Mutating a nanobody against a SnoaL-like protein

The target is a SnoaL-like domain-containing protein from Actinomycetes: MTIKQLTLHAFQEFANGNLEPLRPLLHENFVEHNPNNPSGRDAFIESIAQAPVAAAELTLHRVIADDTHVVVHYLMTTPGTTQSVVDIWRFENHQIVEHWDVVQQL

The starting nanobody, numbered sequentially along its chain, is: QVQLQESGGGLVQSGGSLRLSCAASRNTSGFGFLGWYRQAPGNQRELVASIVNGGNTAYVDSVKGRFTISRDIAENTVYLQMNSLNPEDTAVYYCKGRRAFSFPGDDYWGKGTQVTVSS

Predicted complex (target, then binder):
């Protein structure tokens, strides 16, 4: 599977309430660049499981990938709030080693 | 094609209750998101309550503690129990469904049901 396919599968399962495909996809020492999220696989998963995104409507706009990065652009909708989100995932050896995001409040 | 149909709207006095139902024409097990929107005259349609696969729910602040969204997967139906209604809750209520993490063209909307709360 390509890193694009791995990422889309993890997002689809996450949107269905299942984080287990994401766990082996993240490198143990995964680095998070958003200061509001922790680095490290287990800490990151625990954090996003309790975040608004875990209860949100996730609407895919586009996915762009090269050999090492996957970029996912989507809307995150909760009651009272809609955000346009770009997630950037960097891969090494089919595992996510880094993450950035950009969020625009709509 | 999945079709959604709302029912249970009507006229109710302030402080009263209504239960809205949204029946799907086909199995909704593939819907990762089901939600209730409302639109009052002159306003934008707003999401008031949602339920995702896995069971997590979310509500807009103005309805927390009064409205409850629930889902009967076997009956392909989502419900909105509305208690302690007040005139500000008057609107057309719409049911929306979509597949988990899908493109915008996969939205499914009902026709809406009117809820009117008299003072």
């Amino acid at each position: 599977m390509t890193i694009k396919q791995l990422t889309l599968h993890a997002f689809q399962e996450f949107a269905n309430g299942n984080l287990e495909p994401l766990r082996p996809l993240l490198h143990e020492n995964f680095v998070e660049h958003n200061p509001n999220n922790p680095s490290g696989r287990d800490a990151f998963i625990e954090s996003i499981a309790q975040a608004p995104v875990a209860a949100a409507e996730l609407t895919l706009h586009r996915v762009i990938a090269d050999d090492t990065h996957v970029v996912v652009h989507y809307l995150m909708t909760t009651p009272g709030t809609t955000q346009s989100v770009v997630d950037i995932w960097r891969f090494e050896n089919h595992q996510i080693v880094e993450h950035w995001d950009v969020v625009q409040q709509l | 094609q999945v079709q959604l149909q709302e029912s249970g709207g009507g006229l109710v006095q302030s402080g009263g209750s209504l239960r809205l139902s949204c029946a799907a024409s086909r199995n909704t097990s593939g819907f990762g998101f089901l939600g209730w929107y409302r639109q009052a005259p002159g306003n934008q349609r707003e999401l008031v309550a949602s339920i995702v696969n896995g069971g997590n729910t979310a509500y807009v602040d103005s309805v927390k503690g009064r409205f409850t969204i629930s889902r009967d997967i076997a009956e392909n139906t989502v419900y909105l129990q509305m208690n302690s209604l007040n005139p500000e809750d008057t609107a057309v209520y719409y049911c929306k469904g979509r597949r988990a993490f899908s493109f915008p063209g996969d939205d499914y909307w009902g026709k809406g049901t009117q809820v009117t709360v008299s003072s």

All structures and binding effects here are computed, not measured, and may be mistaken.

Does the nanobody mutation F33S confer better predicted recognition of the target?

Result: No, predicted recognition is about the same. In CDR1, serine rests against target E57 as phenylalanine does, although E57 loses a hydrogen bond from binder Y37 and a salt bridge from binder R98. The starting design remains the template, the best design so far, on which each new one is built.

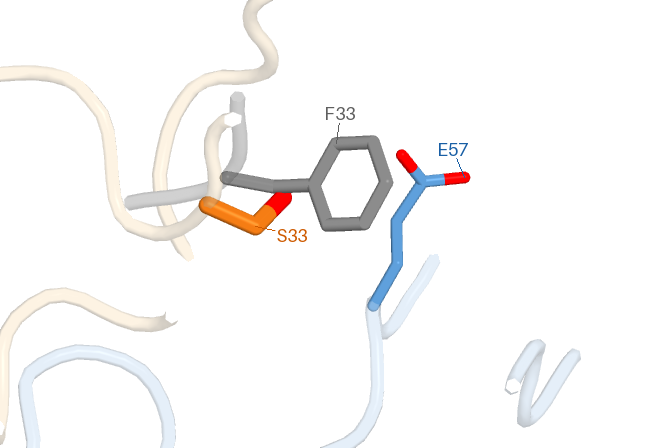
F33S is shown beside target E57, with the old side chain gray, the new one orange and the target blue. In every panel, a dashed line is a polar contact in that particular model; a bond that most other predictions lack is treated as absent in the text.

Can I order N53D without expecting to lose binding?

Result: No, predicted binding drops. Binder N53 in CDR2 touches target N16 and hydrogen-bonds to it, whereas the mutant cannot be placed reliably on the target. Aspartate has a similar shape but is charged and lacks the amide's donor group, either of which may matter.

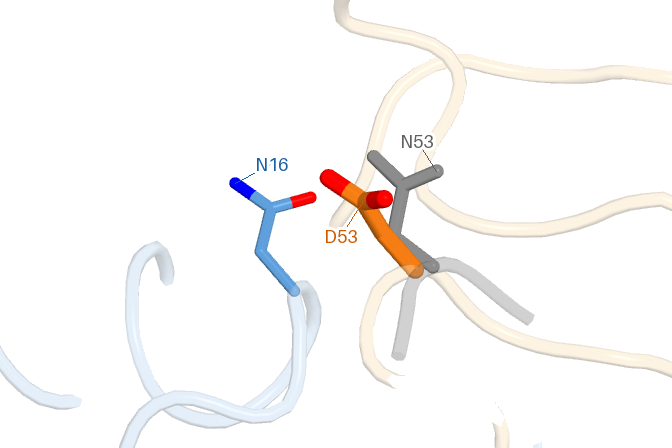
N53D is shown beside target N16.

With N53S/S102D, would the modelled binder hold on more firmly?

Result: No, it is predicted to hold less firmly. In the template, N53 bonds to target N16, and S102 in CDR3 pairs its backbone with target L60. No dependable complex emerges for the double mutant, so the shorter serine and the added charge cannot be judged separately.

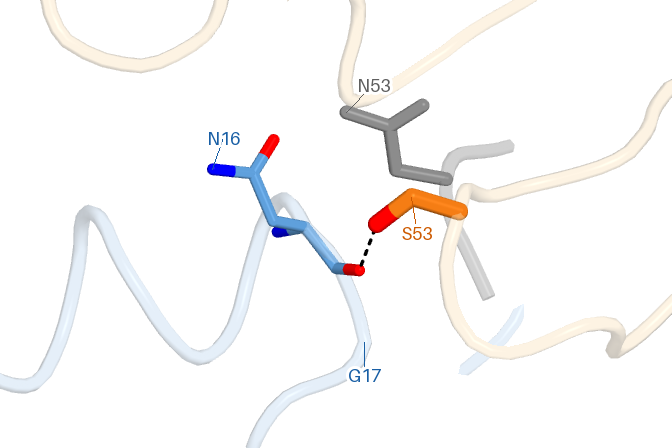
N53S is shown with target N16 and G17.

Does N53Y/G54R strengthen the predicted hold on the target?

Result: No, computed binding gets weaker. Binder N53 bonds to target N16, which binder G54 only grazes. Two bulky replacements may crowd this turn, but their placement is too uncertain to tell.

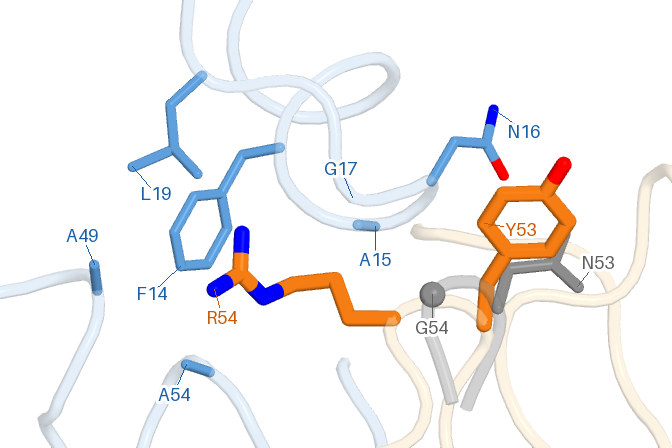
N53Y/G54R is shown with nearby target residues, including A15, N16 and G17.

Does R98D/F103L improve recognition in the model?

Result: No, predicted recognition worsens. Binder R98 lies against target T59 and forms a salt bridge with target E57, while binder F103 covers target L60 and H61. The mutant has no trustworthy bound structure. Aspartate could repel E57, but its effect is not isolated.

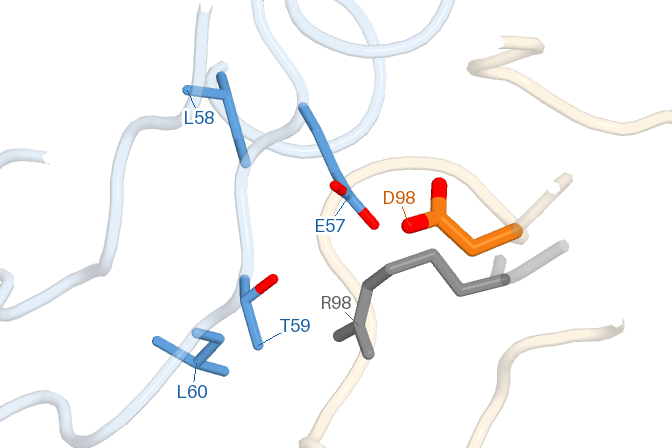
R98D is shown with target E57 through L60.

Can I order F33L and expect to keep binding?

Result: No, binding is predicted to fall. Leucine replaces the ring that meets target E57, and the binding geometry becomes uncertain. Since serine is tolerated here, loss of the ring alone does not explain the drop.

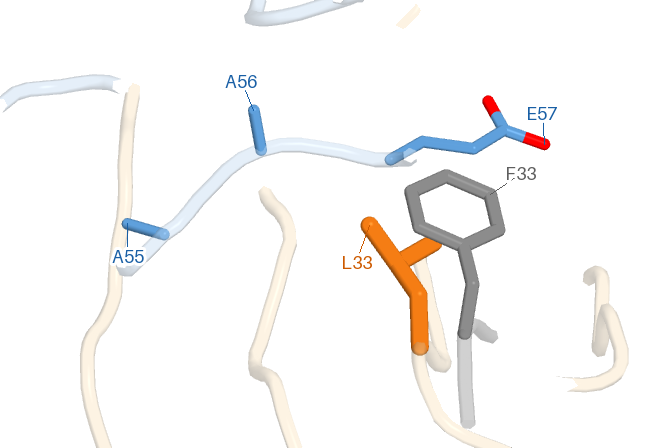
F33L is shown with target A55, A56 and E57.

Would F33W give the binder a firmer predicted grip?

Result: Yes, the modelled grip is firmer. Tryptophan keeps the contact with target E57, and its broader ring may cover that residue better. The gain comes even though binder F103 loses contact with target H61. F33W joins the template.

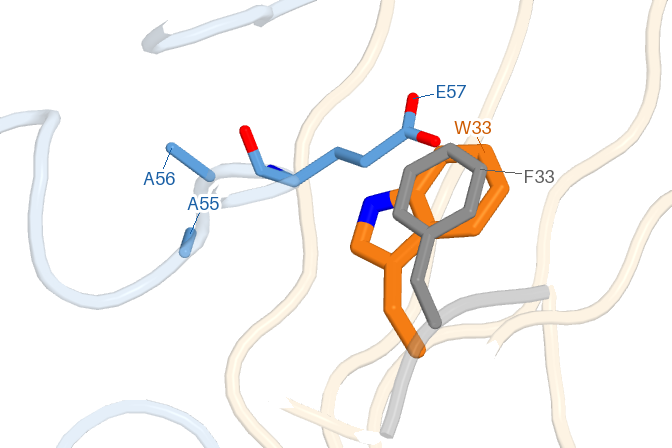
F33W is shown with target A55, A56 and E57.

Does W33K strengthen computed binding?

Result: No, predicted binding gets much weaker. Lysine might seem a natural partner for target E57, but the tryptophan's packing is given up and no reliable complex appears. A flexible, charged chain seems a poor substitute for the ring.

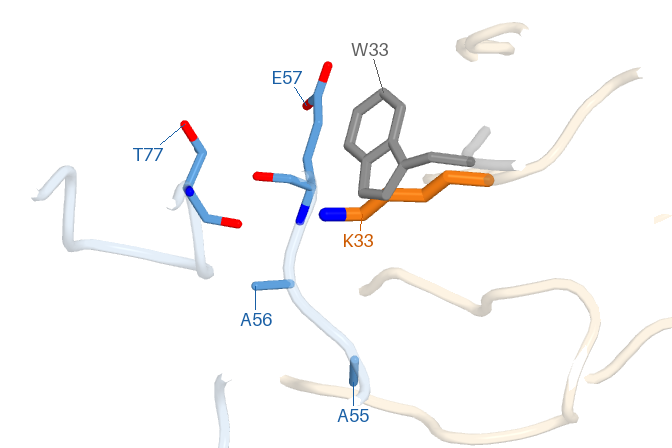
W33K is shown with target A55, A56, E57 and T77.

Does S102G confer better modelled recognition?

Result: No, predicted recognition is essentially unaffected. Glycine preserves the hydrogen bond to target L60, which runs between backbones and needs no side chain. The template keeps S102.

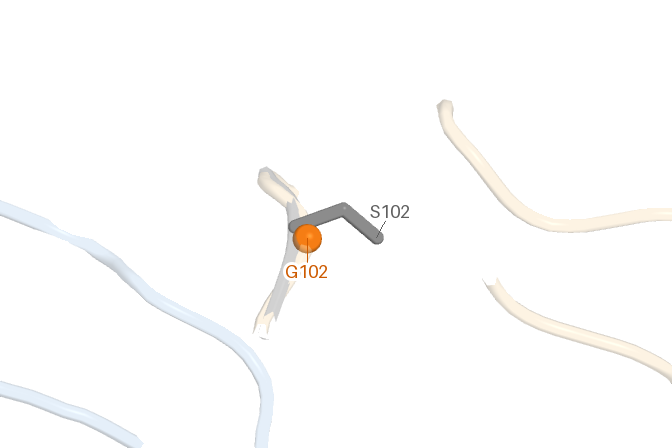
S102G is shown with no target residue near enough to draw.

Can I order V52I without a predicted loss of binding?

Result: Yes, binding is expected to improve. Both valine and isoleucine at this CDR2 position sit against target A55. The extra carbon probably fills the space beside that small nonpolar side chain more snugly. The template now carries F33W/V52I.

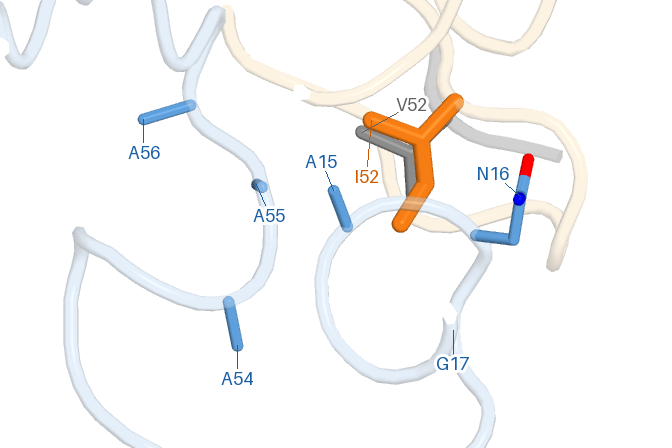
V52I is shown with target A15 through G17 and A54 through A56.

With Y59L/P104Y, would the modelled binder hold on more firmly?

Result: No, the predicted hold is far looser. Binder position 59 only brushes target P79 with either residue. Binder P104 nestles against target T59 and H61, whereas tyrosine finds no lasting contact. Binder S102 also loses its backbone bond to target L60, and binder F101 its contact with target V72. This suggests a disturbed CDR3, although neither mutation is tested alone.

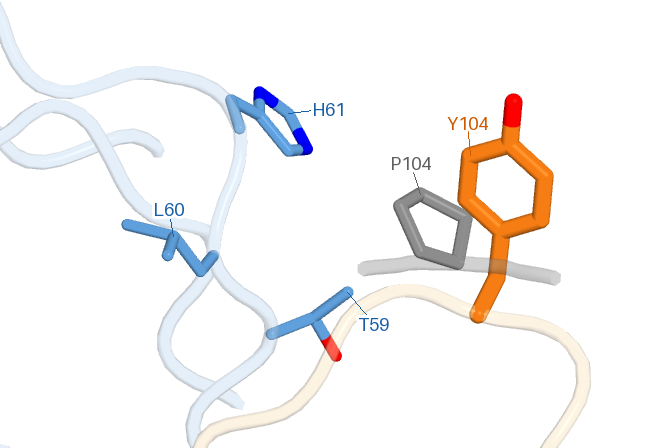
P104Y is shown with target T59, L60 and H61.

Does I52T strengthen the predicted hold?

Result: No, computed binding weakens. Threonine still touches target A55 but is smaller and more polar, which probably suits that methyl group less well. Binder N56 gains contact with target A54, while binder R98 loses the hydrogen bonds it makes in the template to target T59 and the backbone of target L58.

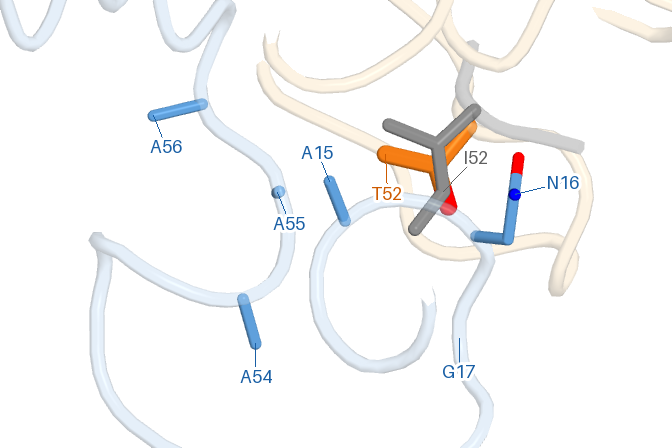
I52T is shown with target A15 through G17 and A54 through A56.

Does A58R improve predicted recognition?

Result: No, modelled recognition worsens sharply. Binder A58 sits against target P79, and with arginine there is no convincing bound arrangement. A long, charged side chain may not fit where a methyl group meets the proline ring.

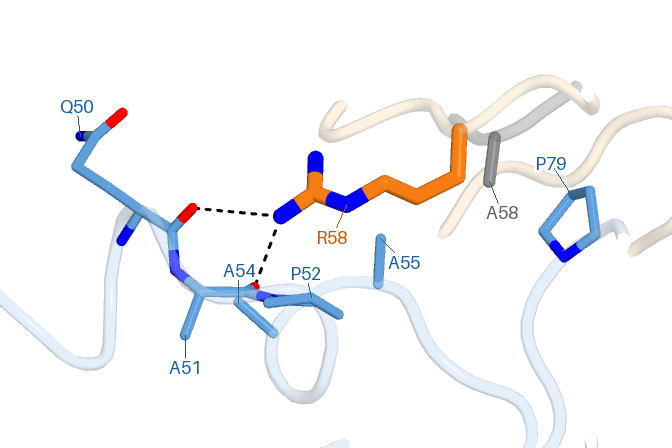
A58R is shown with nearby target residues, including A54, A55 and P79.

Can I order Y59D/F101L and expect binding to survive?

Result: No, predicted binding drops steeply. Binder Y59 scarcely reaches target P79, but binder F101 lodges among target F11, Q12, L58, L60, V72 and Y74 and bonds to the backbone of L58. Leucine may underfill this largely hydrophobic pocket. The mutant's position is unresolved, however, and the new aspartate could also contribute.

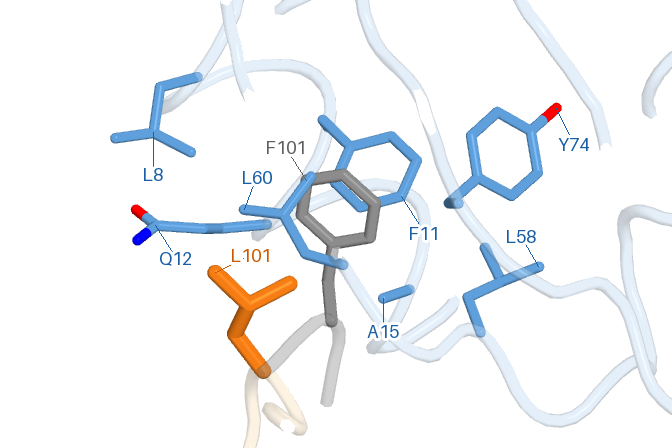
F101L is shown with target L8, F11, Q12, A15, L58, L60 and Y74.

Would I52N/S102D give a firmer computed grip?

Result: No, the predicted grip is much weaker. Binder N52 trades packing on target A55 for a hydrogen bond to the backbone of target A54, while binder N56 loses its own bond to A54 and rests against it instead. Binder D102 loses the backbone pairing with target L60, and binder F101 loses its bond to target L58 and its contact with target V72. A bond gained between binder Y37 and target E57 apparently cannot offset the changes in both loops.

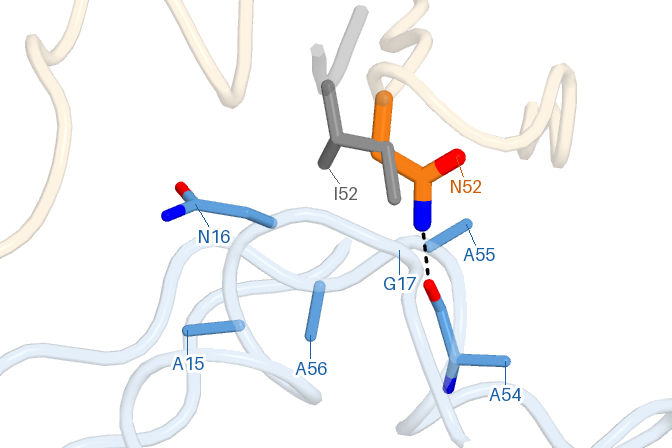
I52N is shown with target A15 through G17 and A54 through A56.

Does G32N strengthen binding in the model?

Result: No, predicted binding gets far weaker. Binder G32 in CDR1 only skims target A15 and N16, whereas asparagine bonds to the A15 backbone and leans on N16. Meanwhile, binder A100 leaves A15, and binder R98 and F101 lose their bonds to the backbone of target L58. The added side chain seems to win its contacts by displacing CDR3.

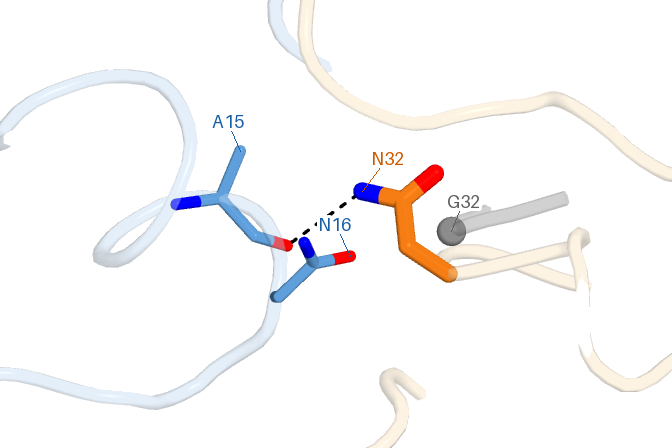
G32N is shown with target A15 and N16.

Does P104S confer better computed recognition?

Result: No, predicted recognition is much worse. The proline that meets target T59 and H61 is gone, and the complex cannot be modelled with confidence. Its rigid ring may both supply packing and hold CDR3 in shape, which would also fit the outcome of Y59L/P104Y.

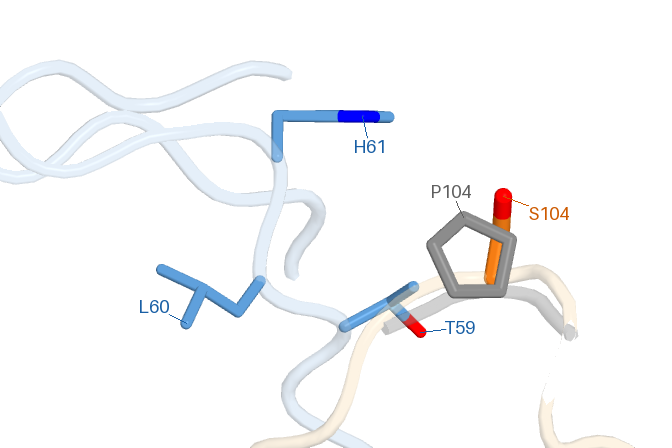
P104S is shown with target T59, L60 and H61.

Can I order W33N without expecting weaker binding?

Result: No, binding is predicted to fall greatly. Asparagine still touches target E57, so the contacts alone do not explain the loss. Tryptophan may offer a fit that the amide cannot reproduce.

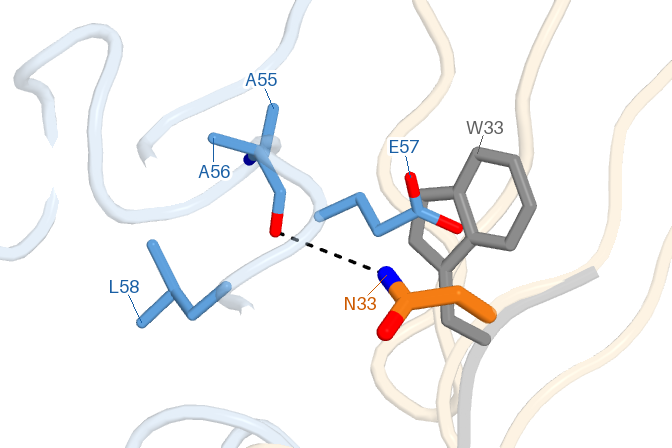
W33N is shown with target A55 through L58.

With R98S/F103E, would the modelled binder hold on more firmly?

Result: Yes, it is predicted to hold more firmly. Binder S98 hydrogen-bonds to target E57, replacing arginine's salt bridge there and its bonds to target L58 and T59. Binder F103 lies against target L60 and H61 in the template, whereas glutamate only grazes target T59 and L60. Binder S102 gains a backbone bond to target L58, and binder D107 no longer sits near the like charge of E57. CDR3 may settle better along the target strand, but neither mutation can be credited alone. Both are kept.

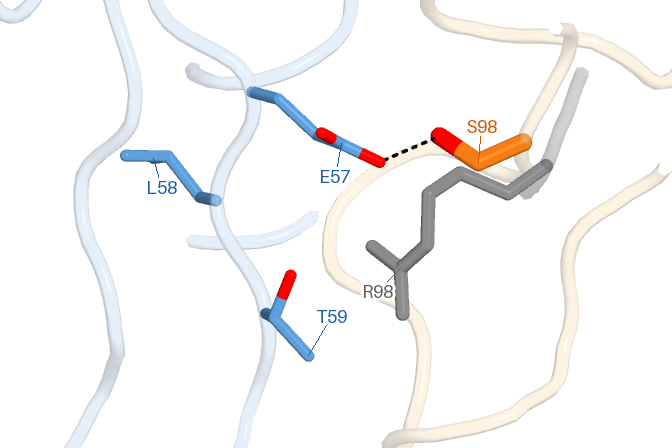
R98S is shown with target E57, L58 and T59.

The best design overall carries F33W/V52I/R98S/F103E. It is predicted to bind far better than the starting nanobody, and its interface is modelled with confidence.

Its sequence is: QVQLQESGGGLVQSGGSLRLSCAASRNTSGFGWLGWYRQAPGNQRELVASIINGGNTAYVDSVKGRFTISRDIAENTVYLQMNSLNPEDTAVYYCKGSRAFSEPGDDYWGKGTQVTVSS

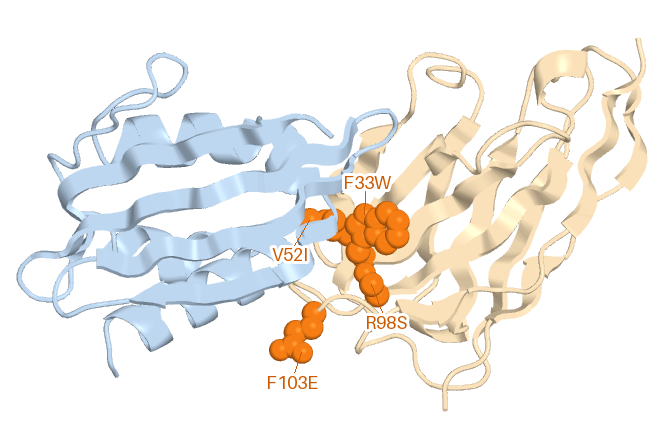
The final complex is shown with the target pale blue, the binder pale orange and the mutated side chains as orange spheres.

The predictions favor a binder whose CDR3 pairs with the target strand at L58 and L60 through the backbones of binder residues 101 and 102. They favor phenylalanine at 101 for the hydrophobic pocket, serine or glycine at 102, and proline at 104 against target T59 and H61. Around target E57, the preferred design offers tryptophan at 33, a salt bridge from K96, which is never varied, and serine at 98, supported only in combination with glutamate at 103. In CDR2, the predictions favor nonpolar isoleucine at 52 against target A55, asparagine at 53 beside target N16, and a small alanine at 58 against target P79.

They argue against lysine or asparagine in place of binder W33, polar residues at 52, arginine at 58, asparagine in place of G32, and the loss of P104. Above all, they disfavor gaining a local hydrogen bond at the expense of the backbone pairing between CDR3 and the target.